Researcher: The target is UPF0147 protein PF0239 from Pyrococcus furiosus: MIVEVVVMTNIEERINQIIQVLREQVVQDTAVPRNIRRAAEQAIEALQNKEKEPAVRAADAIAILEEISEDPNMPLHTRTIIWEVLGALEQIK

The starting binder is a nanobody, numbered sequentially like the target: QVQLQESGGGLVQPGGSLRLSCAASGFTIRTSLMSWVRQAPGEGREWVSGIIGRFSVIDYADSVKGRFTIARDNVKNTLYLLMDSLKSDDTAVYYCAKGRIPRFIGDISRMGSWGQGTQVTVSS

Modeller: All structures and binding outcomes here are computed predictions, not measurements.

Researcher: Would the binder bind better or worse after I58→V?

Modeller: Better, by prediction, so this variant becomes the reference. In CDR2, I58 has no stable contact, whereas valine rests against target V6. Binder S56 and R72 also gain polar contacts with target E4, and binder A71 meets target V5. The smaller side chain may help the target's N-terminal tail settle alongside.

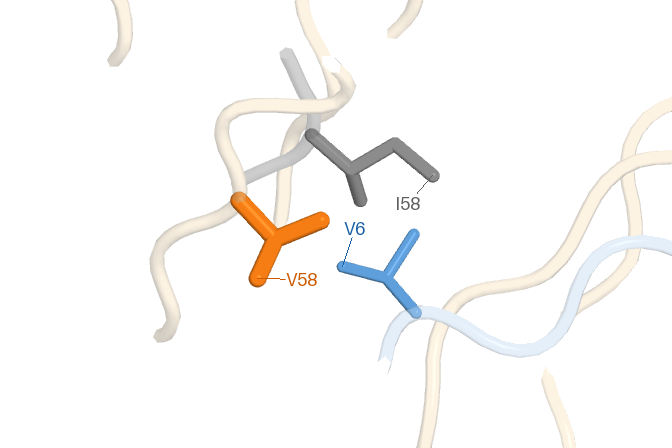
I58→V beside target V6, with the old side chain gray, the new one orange and target residues blue. Throughout, dashed lines are the polar contacts of just the one model drawn; some don't hold up in repeat predictions, and the text doesn't count them.

Researcher: What consequence does F55→E have for binding?

Modeller: Predicted binding becomes far weaker. This CDR2 phenylalanine covers target Q17, I18, V21, E84, V85 and A88, and with glutamate the binder cannot be placed reliably. A negative charge probably suits neither this largely nonpolar helical patch nor target E84.

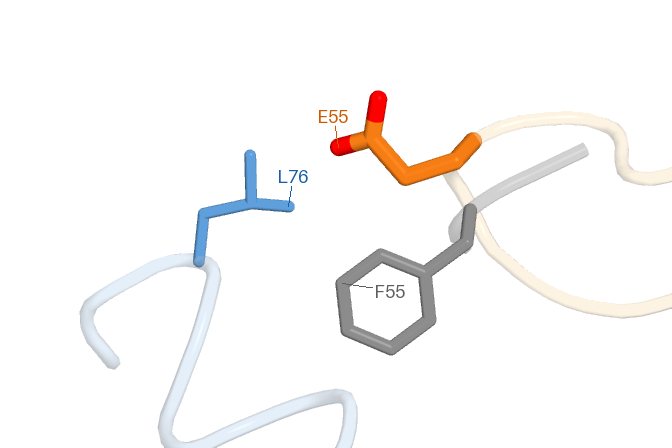
F55→E with target L76, the old binder overlaid on the new pose.

Researcher: Is the interaction likely to be reinforced by T31→S?

Modeller: No, it is predicted to stay much as is, so the reference stands. Either CDR1 side chain only grazes target E84, suggesting the methyl group matters little. Binder R54 gains contact with target V21, while binder S56 loses target E4 and V6.

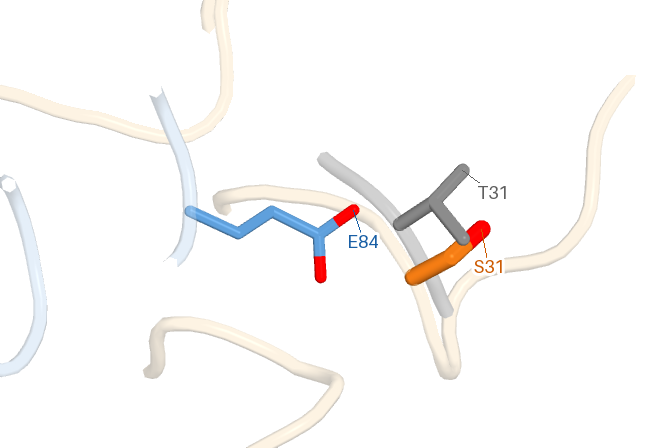
T31→S near target E84.

Researcher: Would binding be better or worse after S56→N?

Modeller: Neither; it is expected to be similar, and serine stays. Both small polar residues hydrogen-bond from CDR2 to target E4 and lie against target V6. New contacts elsewhere, with target M1 and Q25, bring no evident benefit.

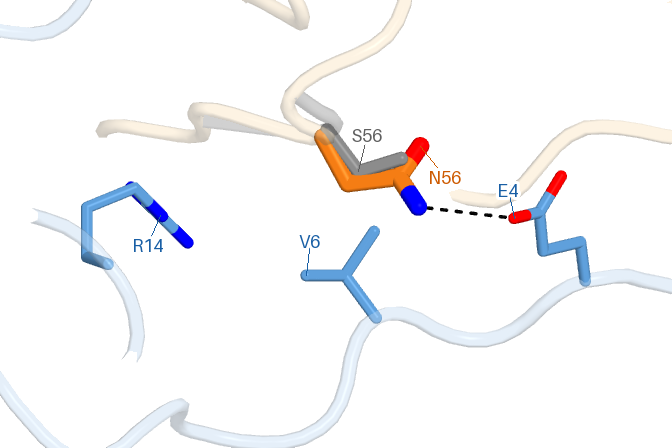
S56→N with target E4, V6 and R14.

Researcher: What does T31→S + F55→L + S56→N do to binding?

Modeller: Predicted binding is about unchanged, so none is kept. Leucine retains target Q17, V85 and A88, only part of the phenylalanine's footprint, and binder R54 loses its salt bridge to target E84. An aromatic ring at binder position 55 seems dispensable.

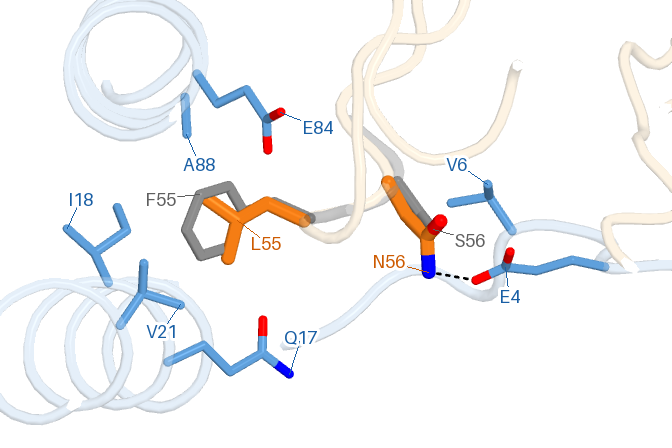
F55→L + S56→N with target E4, V6, Q17, I18, V21, E84 and A88.

Researcher: Is T31→S + F55→L + V57→T likely to reinforce the interaction?

Modeller: Yes, it is predicted to, and this becomes the reference. In CDR2, threonine keeps valine's contacts with target A88 and Q91 and adds a hydrogen bond to target R14. Binder L55 bonds to that arginine through its backbone and touches target Q17, V21 and V85. Adding a hydroxyl while keeping valine's shape plausibly helps, but V57→T is not tested alone.

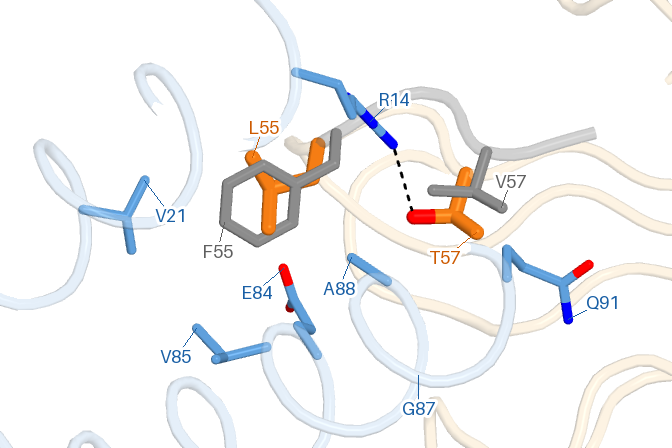
F55→L + V57→T with target R14, V21, E84, V85, G87, A88 and Q91.

Researcher: Would the binder fare better or worse with S56→Q + T57→Y + R103→F + F104→H?

Modeller: Far worse, by prediction, and no dependable pose emerges. In the reference, CDR3 residue R103 forms salt bridges with target E66 and E90, which phenylalanine cannot do. Tyrosine may also crowd target A88 and Q91. The blame cannot be assigned to one mutation.

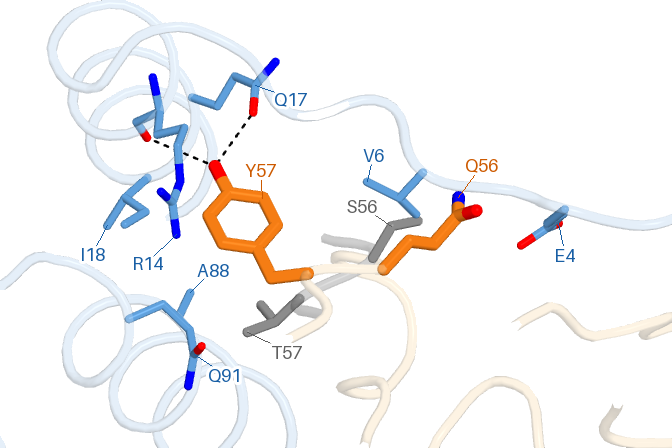
T57→Y + S56→Q with target E4, V6, R14, Q17, I18, A88 and Q91.

Researcher: What follows from L55→H + I101→F + P102→L + R103→D?

Modeller: Modelled binding becomes much weaker, leaving the pose uncertain. The reference's CDR3 residues I101, P102 and R103 all lie against target W83. Reshaping them could spoil that fit, aspartate could repel target E66 and E90, and histidine makes binder position 55 more polar. Any of these might contribute.

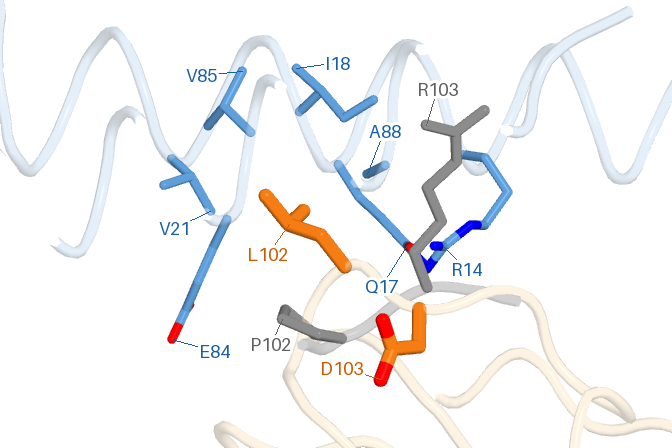
P102→L + R103→D with target R14, Q17, I18, V21, E84, V85 and A88, the old binder overlaid on the new pose.

Researcher: Is the interaction likely to be strengthened by S56→N + G99→A?

Modeller: No, it is predicted to be undermined, so the reference stands. Binder position 56 remains peripheral, and position 99 in CDR3 has no lasting contact either way. Binder L55 and T57 lose their hydrogen bonds to target R14, though I52 and Y60 of the binder gain packing. These shifts give no clear cause.

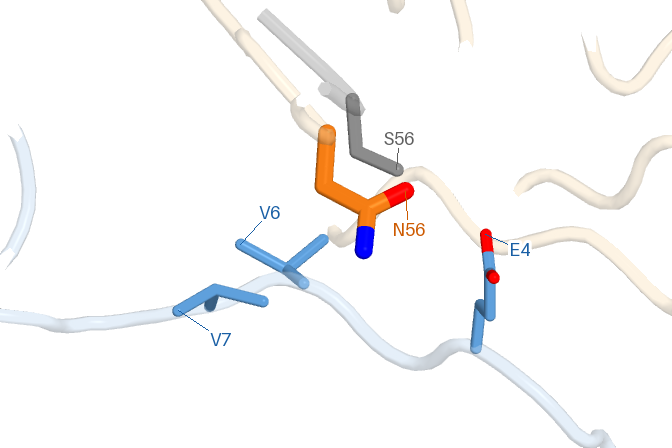
S56→N with target E4, V6 and V7.

Researcher: Better or worse after F104→S?

Modeller: Worse, in the prediction. This CDR3 phenylalanine only brushes target E90, and serine gains a backbone hydrogen bond to it. However, binder L55 loses its hold on target R14, V21 and V85. A local gain may be outweighed by a poorer fit in another loop.

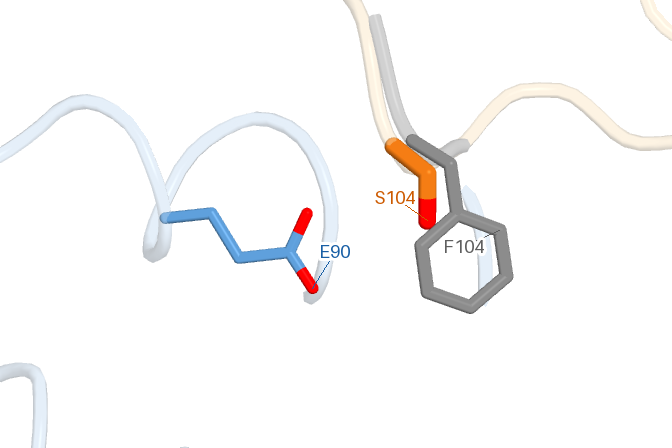
F104→S beside target E90.

Researcher: What effect does I29→L + L55→V have?

Modeller: Computed binding becomes far weaker, with no trustworthy pose. Binder I29 in CDR1 has no regular target contact, whereas L55 reaches target Q17, V21 and V85. Valine may be too short for that patch, although a disturbance of CDR1 cannot be excluded.

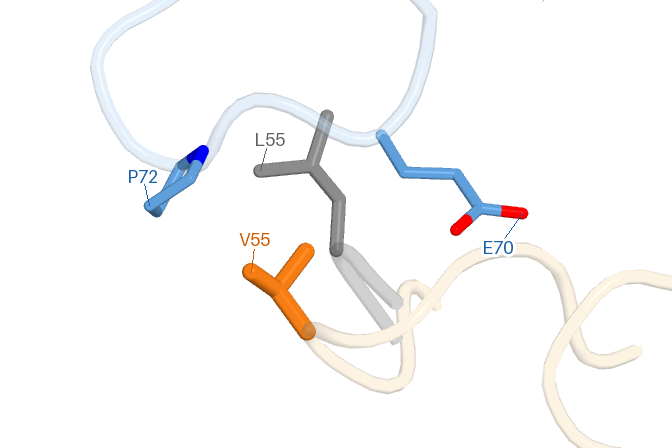
L55→V with target E70 and P72, the old binder overlaid on the new pose.

Researcher: Is G106→R + R110→E likely to reinforce the interaction?

Modeller: Yes, stronger binding is predicted, and both mutations join the reference. Neither CDR3 position engages the target consistently before or after, so contacts do not explain the gain. The rearranged charges might influence the loop's shape.

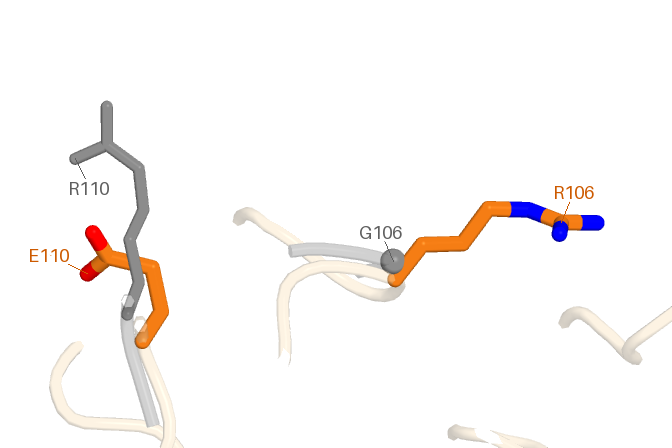
G106→R + R110→E, with no target residue close enough to draw.

Researcher: Would binding improve or worsen with R30→S + S56→N + G99→A?

Modeller: Neither; predicted binding is similar, and the reference stays. Binder positions 30, in CDR1, and 99 remain without firm contacts. Asparagine keeps target V6 but drops serine's hydrogen bond to target E4. Hydrogen bonds to target R14 and E84 also go, perhaps offset by new packing from binder R19, I51 and I52.

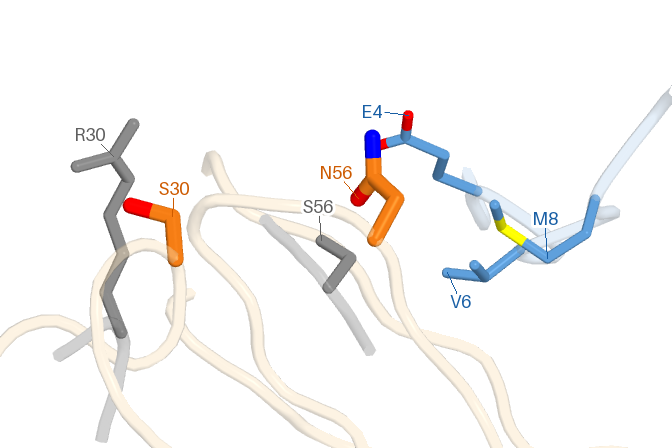
S56→N + R30→S with target E4, V6 and M8.

Researcher: What consequence does R30→S + G53→N + S56→N + G99→A have?

Modeller: Predicted binding becomes stronger, and all four are kept. Only G53→N separates this from the previous variant, so it makes the difference in this background. Yet glycine merely skims target E84, and asparagine has no persistent contact. Binder N56 now just grazes the target, and the hydrogen bonds to target R14 and E84 again disappear. Meanwhile binder I51 meets target V6, and binder I52 meets target E84 and G87. Replacing a flexible glycine may steady CDR2, though the contacts do not establish that.

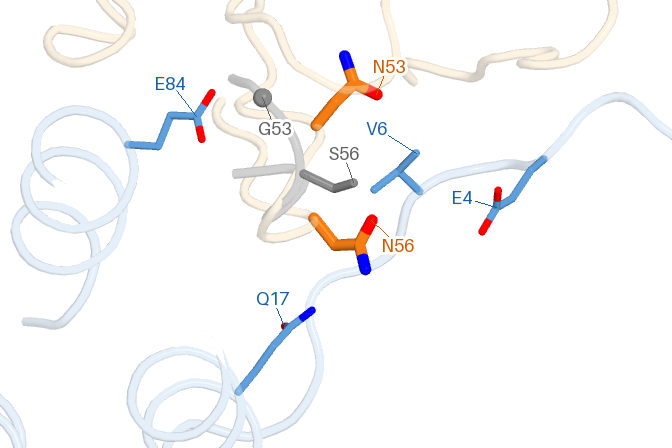
S56→N + G53→N with target E4, V6, Q17 and E84.

Researcher: Which design is best overall?

Modeller: That last variant, predicted to bind far better than the start. It carries R30→S + T31→S + G53→N + F55→L + S56→N + V57→T + I58→V + G99→A + G106→R + R110→E.

Its sequence is: QVQLQESGGGLVQPGGSLRLSCAASGFTISSSLMSWVRQAPGEGREWVSGIINRLNTVDYADSVKGRFTIARDNVKNTLYLLMDSLKSDDTAVYYCAKARIPRFIRDISEMGSWGQGTQVTVSS

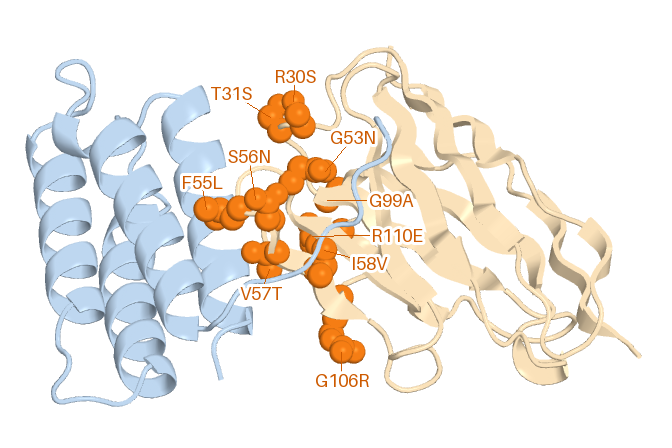
The final complex, with the target pale blue, the binder pale orange and side chains that differ from the start as orange spheres.

Researcher: What does this target want from a binder?

Modeller: The predictions favor a grip on three areas, in a final interface modelled with confidence. On the helical patch around target V21, V85 and A88, they favor leucine or phenylalanine at binder position 55. Compact T57 sits alongside, and binder R54 pairs with target E84.

Around target W83, they favor keeping the binder's nonpolar I101 and P102, with positively charged R103 bridging target E66 and E90.

Along the target's tail, they favor valine at binder position 58, while framework residues I70 and R72 form backbone hydrogen bonds with target V6 and E4. Away from direct contact, they favor binder N53 with its accompanying mutations, and R106 together with E110.

They argue against glutamate at binder position 55 and serine at 104. Valine or histidine at 55 and replacement of R103 also look risky, though that evidence comes only from combined mutations.